The site's only tryptophan sits in a loop, just after a glycine, and offers a binder a broad, flat, mostly nonpolar surface. It belongs to a carboxyltransferase domain-containing protein from Rhodobacterales, and the binder is a nanobody, a single antibody domain that usually grips its target with three loops, CDR1 to CDR3. Each effect reported here comes from how a structure prediction model rates the interface; neither structures nor outcomes are measured, and whether any design really binds is unknown.

Target sequence: MQKNERYMTDNFPKMSFVGLDGILVQFSQEICENGNSAALAFRQEIEKKNHPYIIESSNSLTAAYFRIDIKIAAADSILNFFDDVLKEKNWYTSQLPSNRKLFTIPCVFGTDLAPQFEKVIKLAKLSRAQAISEFTRTKTRVMTIGFSPGQPYAGLLSEKWDVPRLAEVSKNVPKSALVCAIRQLIIFSNSTPTGWHHIGQTAFECFNSNRQQPILLNPGDEITFLEINPSELAQIKSNNSDGLGGVKISEIRT

Starting nanobody, the first reference: DVQLVESGGGLVQAGGSLGLSCAASGTNFIIAILGWYRQAPGKQREMVATSSPDGRTNYADSAKGRFTISRDNAKNTVYLQMNSLKPEDTAVYYCNYLDVDAGLKYPEYWGQGTQVTVSS

In silico complex, binder last:
Amino acid sequence: MQKNERYMTDNFPKMSFVGLDGILVQFSQEICENGNSAALAFRQEIEKKNHPYIIESSNSLTAAYFRIDIKIAAADSILNFFDDVLKEKNWYTSQLPSNRKLFTIPCVFGTDLAPQFEKVIKLAKLSRAQAISEFTRTKTRVMTIGFSPGQPYAGLLSEKWDVPRLAEVSKNVPKSALVCAIRQLIIFSNSTPTGWHHIGQTAFECFNSNRQQPILLNPGDEITFLEINPSELAQIKSNNSDGLGGVKISEIRT
Amino acid sequence: DVQLVESGGGLVQAGGSLGLSCAASGTNFIIAILGWYRQAPGKQREMVATSSPDGRTNYADSAKGRFTISRDNAKNTVYLQMNSLKPEDTAVYYCNYLDVDAGLKYPEYWGQGTQVTVSS
Repeated sequence: MQKNERYMTDNFPKMSFVGLDGILVQFSQEICENGNSAALAFRQEIEKKNHPYIIESSNSLTAAYFRIDIKIAAADSILNFFDDVLKEKNWYTSQLPSNRKLFTIPCVFGTDLAPQFEKVIKLAKLSRAQAISEFTRTKTRVMTIGFSPGQPYAGLLSEKWDVPRLAEVSKNVPKSALVCAIRQLIIFSNSTPTGWHHIGQTAFECFNSNRQQPILLNPGDEITFLEINPSELAQIKSNNSDGLGGVKISEIRT
Repeated sequence: DVQLVESGGGLVQAGGSLGLSCAASGTNFIIAILGWYRQAPGKQREMVATSSPDGRTNYADSAKGRFTISRDNAKNTVYLQMNSLKPEDTAVYYCNYLDVDAGLKYPEYWGQGTQVTVSS
């Protein structure tokens, strides 16, 4: 078992083939802020160059993925192109891309709708007002979309939110719940069992087939919240066929 | 410390059936994607079947219609029922556990493997 060899980061960024026509450029083994920033910025630069061999691209965690038109170019020439771009600068000090979106999501914090909020803020040593001020004033980056369709994993939160998962798994946390653990936030796309703390409740549906774009969030986007009360959430739910849940989406400019 | 122990492997005649099980300690299956993988000599390990927390299952084309994955979350045990076995099913079969409730990390664990040999 060679677990410690994985934490030797001396070979990043790492470029490799994935499948028949994919190239993965990974900037770190573990999730970290500068590895995520590097991957987002590198993908943006590759797309800006508008190279004809590149059909599509995406980001997840600390990596950028590119699908290549192998009918047009030899693999070695494409790898040389990526390597040349990697050598152009220190990607780990990159500014975040300018064409990301901010999602401001109406959220009820605590109450019977999100029953673990009061316990979590005691663990974080914050008053209710301080905790809500953080969630409504802090923009948290979507690091990946995973597991369930459109489901964001956002972080990292400040260290006060390094709270462990519940020892006893909650069996049925509802769709659109805001949950917190280990310096991270998730908004559930489906009702699910979890060890994460149910701290807020929204009406935002991460996936909704009634929308022209069923999945709205992408890696690199940012999430923040607007505090509402339960009556306001009920009002939003009464006319929520497109699953927007009262969200306001704005562009992030550099 | 997550430990996965496979059992039920052995020698079986072509056309026969065999049931594998994998018992886990130090973990909770209700939040996991569970899987059976296999590796024949000189080949790469390949997926055979997976079971998701929401009850969905997926099978490799070579296993569809012949193999059935099932799980017992209360016993932390996952099963693979293999029917209509063929000599090409001969491999070491591995149990896999993927924690999908661990946030941005997806800790993955493997068992030691159990040998399945199908004679013609």

Numbering runs sequentially along each chain, so it may differ from the usual antibody schemes. The tryptophan is W196. Around it the site offers aromatic F147 and Y153, nonpolar I31, L61, L156, V169 and I182, a polar stretch from N190 to T194, and a single charged residue, R165. The starting nanobody has no pose the model trusts, so its contacts cannot be read.

## Variant 1: N28→K, A102→D, L104→N

One mutation is in CDR1 (N28→K) and two are in CDR3 (A102→D and L104→N). With no trusted pose for the reference, what the old residues touch is unknown.

In the event of these three mutations, affinity for the target will probably decrease. The reference stays as it is. The new pose is no clearer, so the contacts give no reason. All three changes add charge or polarity, but nothing here separates them.

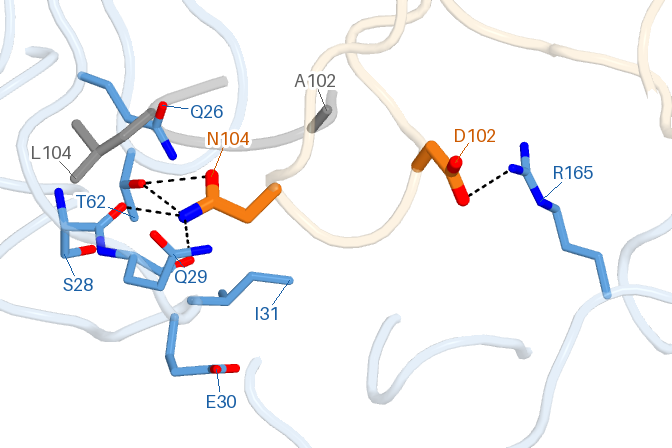
Close-up of L104→N and A102→D, with the old binder laid onto the new pose, near target residues I31, L61 and R165; the old side chains are gray, the new ones orange and the target's residues blue. These views use one predicted model apiece and draw its polar contacts as dashes; some don't hold up in repeat predictions, and the text doesn't count them.

## Variant 2: V100→I, D101→E

Both mutations are conservative and sit side by side in CDR3. V100→I adds one carbon to a nonpolar side chain; D101→E lengthens an acid and keeps its charge. The old contacts are still unreadable.

It is the V100→I, D101→E variant whose binding to the target is assessed here, and that binding is predicted to be weaker than that of the reference, which is kept. The pose remains uncertain, so the contacts cannot say which mutation matters.

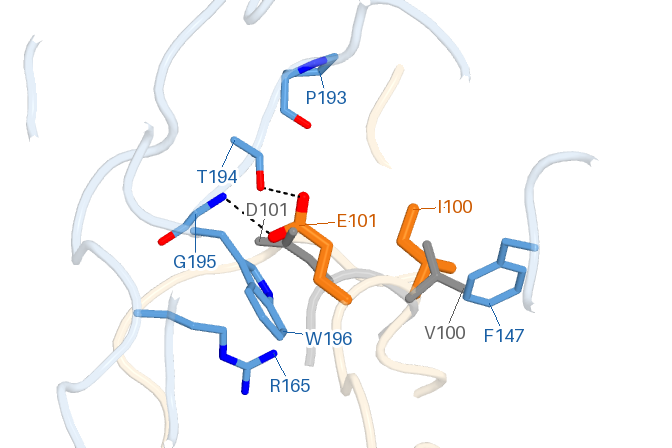
Close-up of D101→E and V100→I, near target residues F147, R165, T194 and W196.

## Variant 3: I31→A, D99→S, G103→I

I31→A trims a nonpolar side chain in CDR1. In CDR3, D99→S removes a negative charge and G103→I puts a branched side chain where there was none. No contacts can be assigned to the old residues.

The binder bearing I31→A, D99→S and G103→I is predicted to stick to the target worse than the reference, so none of the three is carried forward. The model again offers no dependable pose, and the cause stays open.

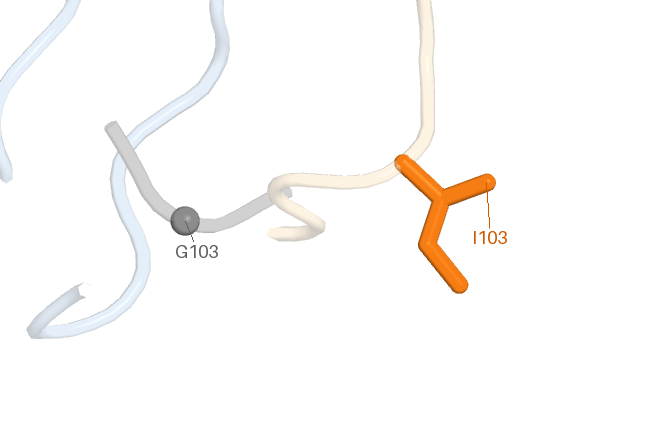
Close-up of G103→I, with the old binder laid onto the new pose; no target residue is close enough to be drawn.

## Variant 4: D99→P, L104→Y

Both mutations are in CDR3. D99→P swaps an acid for a rigid, uncharged residue, and L104→Y swaps a nonpolar side chain for a larger aromatic one with a hydroxyl. The reference still shows no readable contacts.

In the event of D99→P and L104→Y, affinity for the target will probably decrease, and the reference stands. The new side chains have no reliable placement either, so no contact explains the drop.

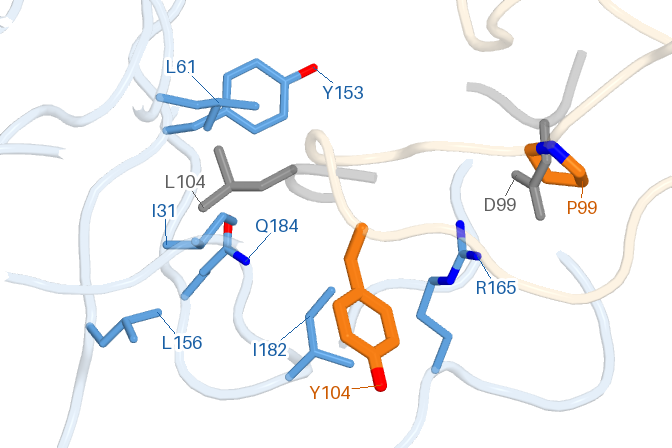
Close-up of L104→Y and D99→P, near target residues L61, Y153, R165 and Q184.

## Variant 5: D99→E, D101→L, G103→V

Three CDR3 positions change. D99→E keeps the negative charge on a longer side chain, D101→L gives the charge up for a nonpolar group, and G103→V adds a branched side chain to a bare glycine. Their previous contacts are unknown.

It is the variant with D99→E, D101→L and G103→V whose binding to the target is assessed here, and that binding is predicted to be weaker than that of the reference, which remains in place. With no trusted pose before or after, the three effects cannot be told apart.

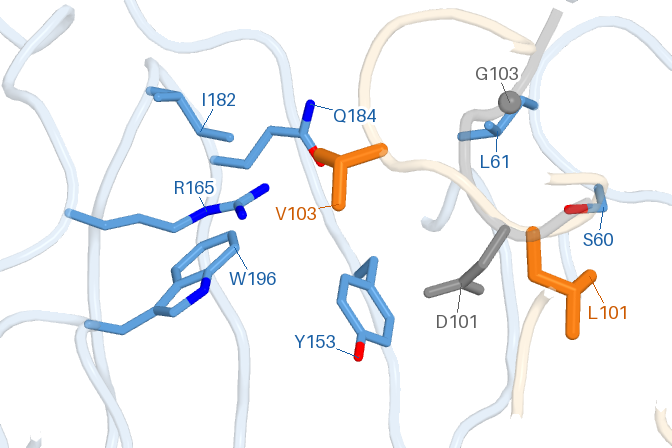
Close-up of D101→L and G103→V, with the old binder laid onto the new pose, near target residues L61, Y153, R165 and W196.

## Variant 6: I31→V, L104→T

I31→V shortens a nonpolar CDR1 side chain by one carbon. L104→T, in CDR3, replaces leucine with a smaller, more polar residue. What I31 and L104 touch in the reference cannot be read.

The binder bearing I31→V and L104→T is predicted to stick to the target better than the reference. Both mutations are kept, and this becomes the new reference.

Contacts now become readable. The binder's V31 rests against the target's V169. T104 lies against L61 and Y153, while its backbone hydrogen-bonds to Q184. V31 meeting V169 is a natural nonpolar match, but the credit cannot be split between the two mutations.

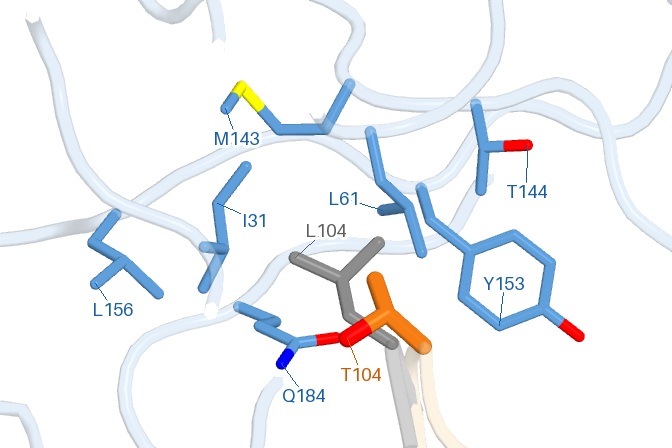
Close-up of L104→T, near target residues L61, Y153 and Q184.

## Variant 7: V100→I, A102→L

Both mutations enlarge nonpolar CDR3 side chains. In the reference, V100 sits against the target's F147, and A102 only grazes R165, I182 and W196.

In the event of V100→I and A102→L, affinity for the target will probably decrease, and by a large margin. The reference is unchanged. The trusted pose is lost, so there are no new contacts to compare. The added bulk may fit poorly, though the pair does not show at which position.

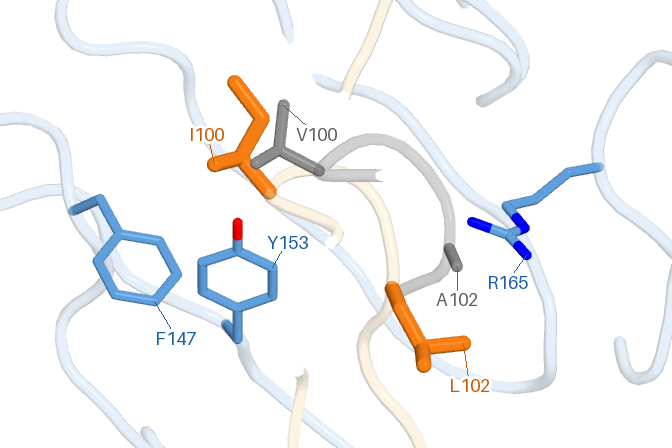
Close-up of A102→L and V100→I, near target residues F147, Y153 and R165.

## Variant 8: S52→Y, V100→R, T104→I

S52→Y brings an aromatic ring into CDR2, at a position with no lasting contact. In CDR3, V100→R replaces a side chain resting on F147 with a long, positively charged one. T104→I makes a residue that lies against L61 and Y153 fully nonpolar.

It is the S52→Y, V100→R, T104→I variant whose binding to the target is assessed here, and that binding is predicted to be far stronger than that of the reference. All three mutations are carried forward.

Y52 now lies against F147. R100 keeps its contact with F147 and adds hydrogen bonds to T192 and to the backbone of P193. I104 reaches the target's I31, L61, Y153 and Q184, and keeps its backbone hydrogen bond to Q184. The binder's R56 gains hydrogen bonds to S148 and to the backbone of F147, while D101 loses a salt bridge with R165. Added nonpolar and polar contacts together plausibly explain the gain, but no single mutation can claim it.

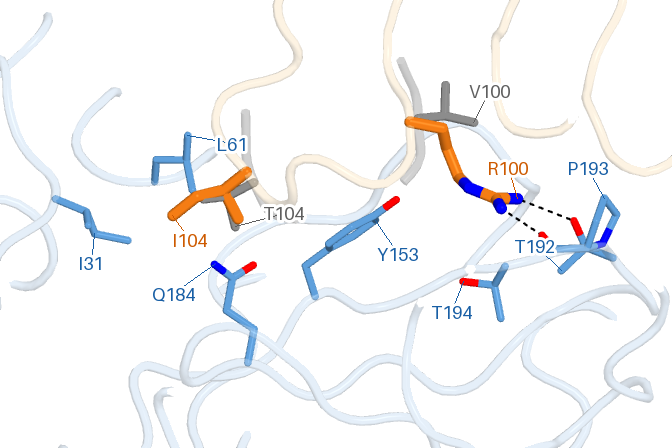
Close-up of T104→I and V100→R, near target residues L61, Y153, Q184, T192 and P193.

## Variant 9: R100→I, Y106→I

Both CDR3 mutations install isoleucine. R100 touches F147 and hydrogen-bonds to T192 and to the backbone of P193; Y106 also rests on F147.

The binder bearing R100→I and Y106→I is predicted to stick to the target far worse than the reference, which is retained.

Both isoleucines still touch F147, and I100 gains a backbone hydrogen bond to Y153. D101 regains its salt bridge with R165, and K105 meets the target's I31. But the side-chain hydrogen bonds of R100 are gone, and in CDR2 the binder's D54 loses its packing against N190 and T192. Isoleucine has no polar group to replace what arginine supplies, which likely contributes to the loss.

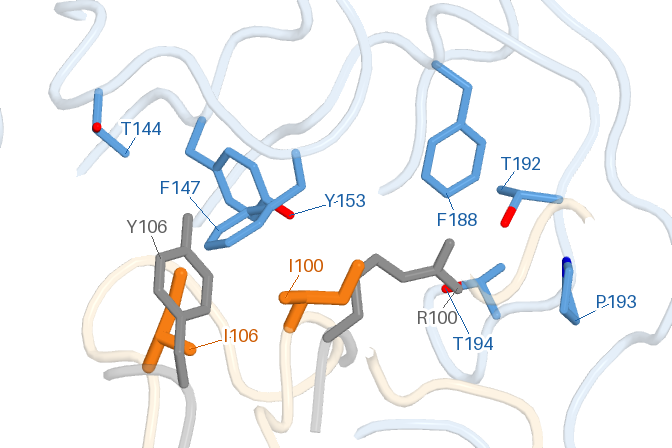
Close-up of R100→I and Y106→I, near target residues F147, Y153, T192 and P193.

## Variant 10: D54→E, R56→L, R100→N

Two mutations are in CDR2 and one is in CDR3. D54 hydrogen-bonds to N190 and lies against N190 and T192. R56 hydrogen-bonds to S148 and to the backbone of F147. R100 holds F147, T192 and the backbone of P193, as before.

In the event of D54→E, R56→L and R100→N, affinity for the target will probably decrease, and by a large margin. None of the three is kept.

E54 only skims the stretch from N190 to P193 and S148, L56 has no lasting contact, and N100 grazes F147 and Y153. Leucine cannot form the hydrogen bonds of R56, and asparagine is much shorter than arginine; either could contribute.

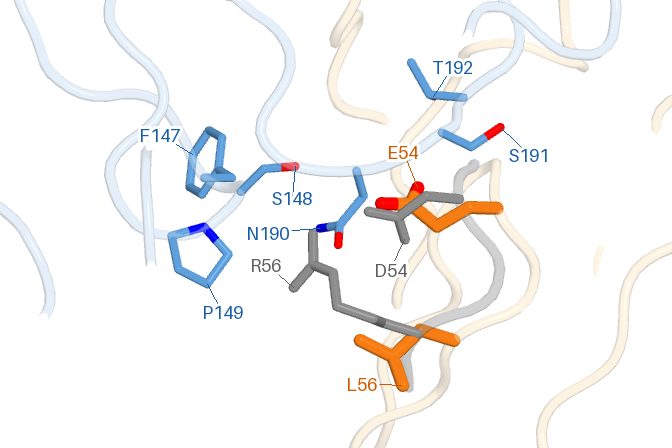
Close-up of D54→E and R56→L, near target residues F147, S148, N190 and T192.

## Variant 11: L34→M, L98→G

L34→M exchanges one nonpolar side chain for another in CDR1, at a position without lasting target contact. L98→G strips the side chain from a residue at the start of CDR3 that rests on F147.

It is the L34→M, L98→G variant whose binding to the target is assessed here, and that binding is predicted to be stronger than that of the reference. Both mutations are carried forward.

M34 still makes no lasting contact, and G98 gives up the one with F147. The listed contacts therefore do not explain the gain.

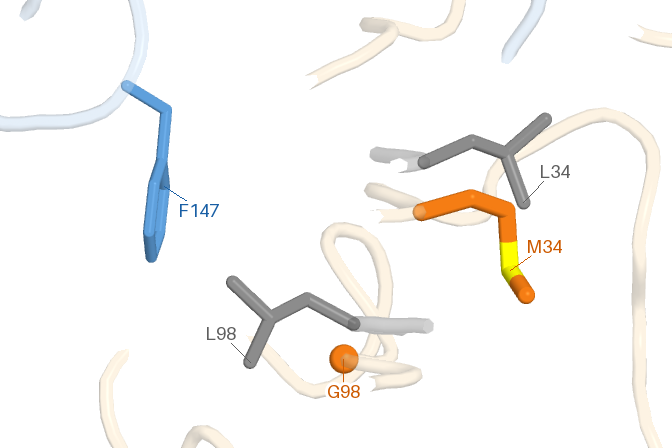
Close-up of L98→G and L34→M, near target residue F147.

## Variant 12: G103→Y, Y106→F

G103→Y puts a large aromatic side chain on a glycine that lightly touches Y153, I182, Q184 and W196. Y106→F removes only the hydroxyl from a ring that rests on F147.

The binder bearing G103→Y and Y106→F is predicted to stick to the target far worse than the reference, which stays. The model no longer gives a dependable pose. Tyrosine may be too bulky for a place where glycine sits close to four target residues, but the effect of Y106→F is not isolated.

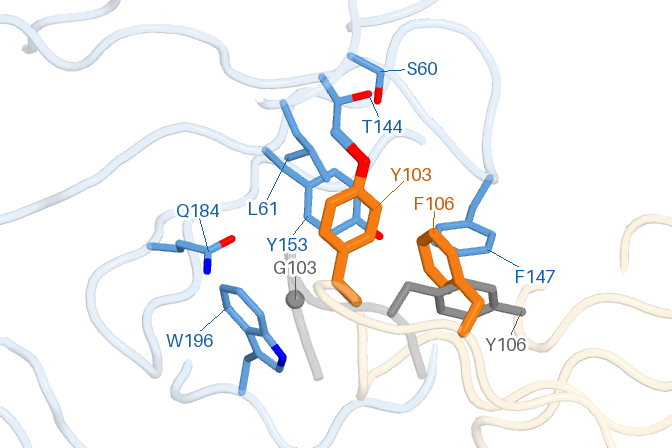
Close-up of G103→Y and Y106→F, near target residues F147, Y153, Q184 and W196.

## Variant 13: I104→D, K105→T

These CDR3 neighbors differ in role. I104 lies against the target's I31, L61, Y153 and Q184, with a backbone hydrogen bond to Q184. K105 has no lasting contact. The mutations put an acid at 104 and a small polar residue at 105.

In the event of I104→D and K105→T, affinity for the target will probably decrease, and by a large margin. The reference holds. The trusted pose disappears. A negative charge facing I31 and L61 is a likely contributor, though K105→T changes at the same time.

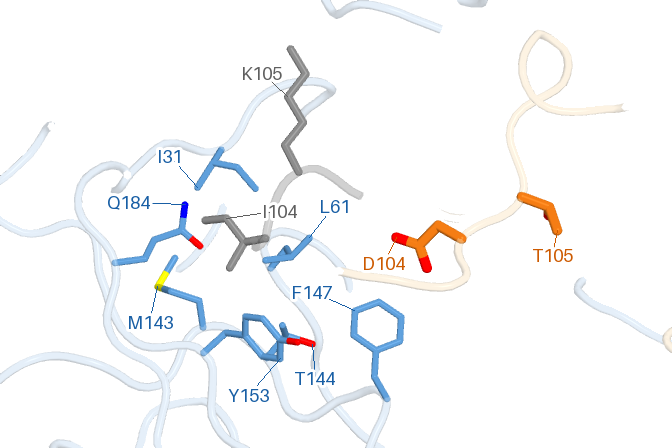
Close-up of I104→D and K105→T, with the variant laid onto the earlier design's pose, near target residues I31, L61, Y153 and Q184.

## Variant 14: K105→F, P107→E

K105→F replaces a charged side chain with an aromatic one, and P107→E introduces an acid near the end of CDR3. Neither old residue has a lasting contact with the target.

It is the K105→F, P107→E variant whose binding to the target is assessed here, and that binding is predicted to be stronger than that of the reference. Both mutations are kept.

F105 now rests against the target's I31, while E107 still touches nothing steadily. Next door, I104 gains L156 and loses Y153. The nonpolar match between F105 and I31 plausibly helps, but the two mutations are not tested apart.

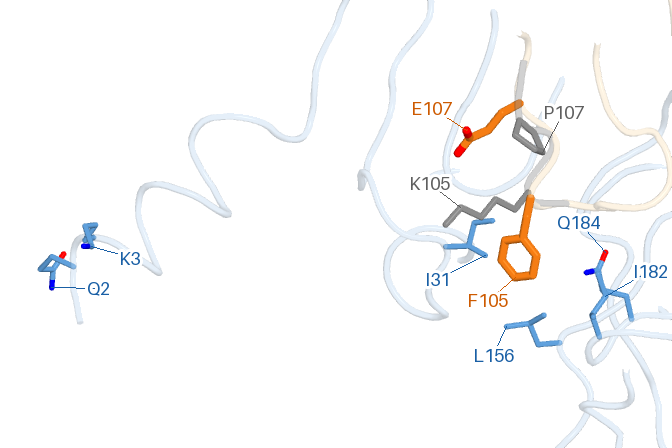
Close-up of K105→F and P107→E, near target residues I31, L156 and Q184.

## Variant 15: D101→N, Y106→Q

D101 is richly connected: its side chain hydrogen-bonds to T194 and to the backbone of G195, its backbone hydrogen-bonds to R165 and W196, and it lies against T194 and W196. Y106 rests on F147. D101→N removes a charge, and Y106→Q removes a ring.

The binder bearing D101→N and Y106→Q is predicted to stick to the target far worse than the reference, so neither mutation is kept. No dependable pose remains. Losing the negative charge beside R165 may be part of the reason, but the pair leaves this unsettled.

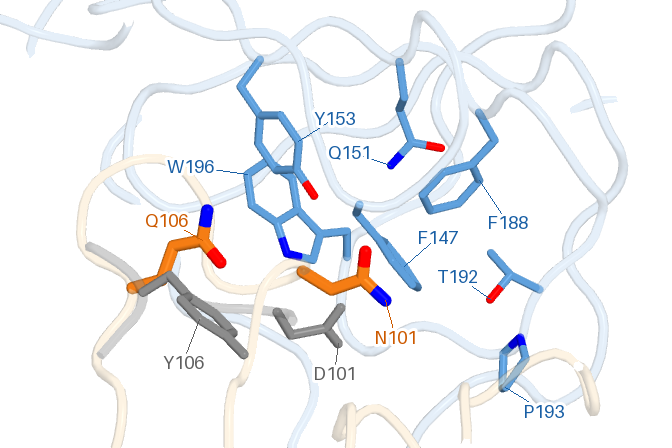
Close-up of D101→N and Y106→Q, near target residues F147, Y153, T192 and W196.

## Variant 16: V31→T, P53→T

Both mutations install threonine. In CDR1, V31 rests against V169 and T194; in CDR2, P53 rests against P193.

In the event of V31→T and P53→T, affinity for the target will probably decrease, and by a large margin. The reference is unchanged.

T31 keeps V169 but loses T194. T53 trades its contact with P193 for a hydrogen bond to T192, and neighboring D54 loses its packing against N190 and T192. Threonine is more polar than valine or proline, so weaker nonpolar contact is a likely factor.

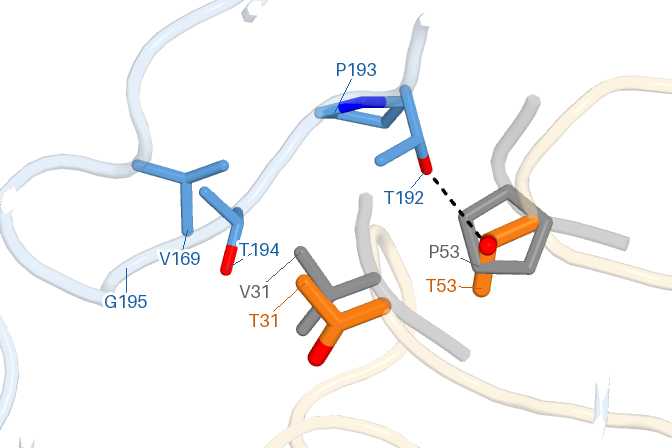
Close-up of V31→T and P53→T, near target residues V169, T192, P193 and T194.

## The best design

The overall best is the reference set by variant 14. Relative to the start it carries I31→V, L34→M, S52→Y, L98→G, V100→R, L104→I, K105→F and P107→E. Its binding is predicted to be far stronger than the start's, with a confidently modelled interface.

Final nanobody: DVQLVESGGGLVQAGGSLGLSCAASGTNFIVAIMGWYRQAPGKQREMVATSYPDGRTNYADSAKGRFTISRDNAKNTVYLQMNSLKPEDTAVYYCNYGDRDAGIFYEEYWGQGTQVTVSS

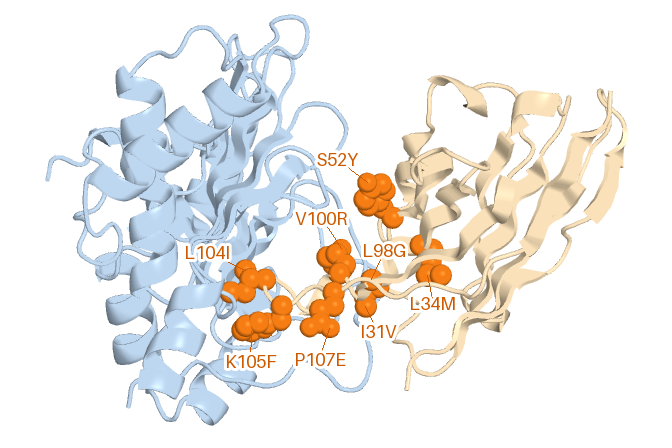
The whole final complex, with the target in pale blue, the binder in pale orange and the side chains that differ from the start as orange spheres.

## What this target wants from a binder

The predictions favor a nonpolar patch bordered by precise polar contacts. F147 is the hub, met by I33, Y52, R100 and Y106 of the binder. Position 100 favors a long side chain that can also hydrogen-bond: arginine arrives with a large predicted gain, while isoleucine and asparagine appear only in losing combinations. Y106 is best left alone, since isoleucine, phenylalanine and glutamine all coincide with large losses, though never as single changes.

At position 104, the target's I31 and L61 favor a nonpolar, mid-sized side chain. Isoleucine is in the best design; threonine served earlier, while asparagine, tyrosine and aspartate all appear in losing variants. An aromatic residue at 105 adds contact with I31. Position 31 favors valine, against V169 and T194, over alanine or threonine, and P53 suits P193.

The polar edge favors acids at 99 and 101, where D99 forms a salt bridge with R165 and D101 binds around T194 to W196. It also favors D54 near S148 and N190, and R56 at F147 and S148. Every replacement tried at these four positions falls in a losing variant, even the swaps of aspartate for glutamate.

The predictions advise against bulk at G103, against larger or charged side chains at A102, and against charge facing I31 and L61. Because every variant combines mutations, these remain leanings to test one at a time.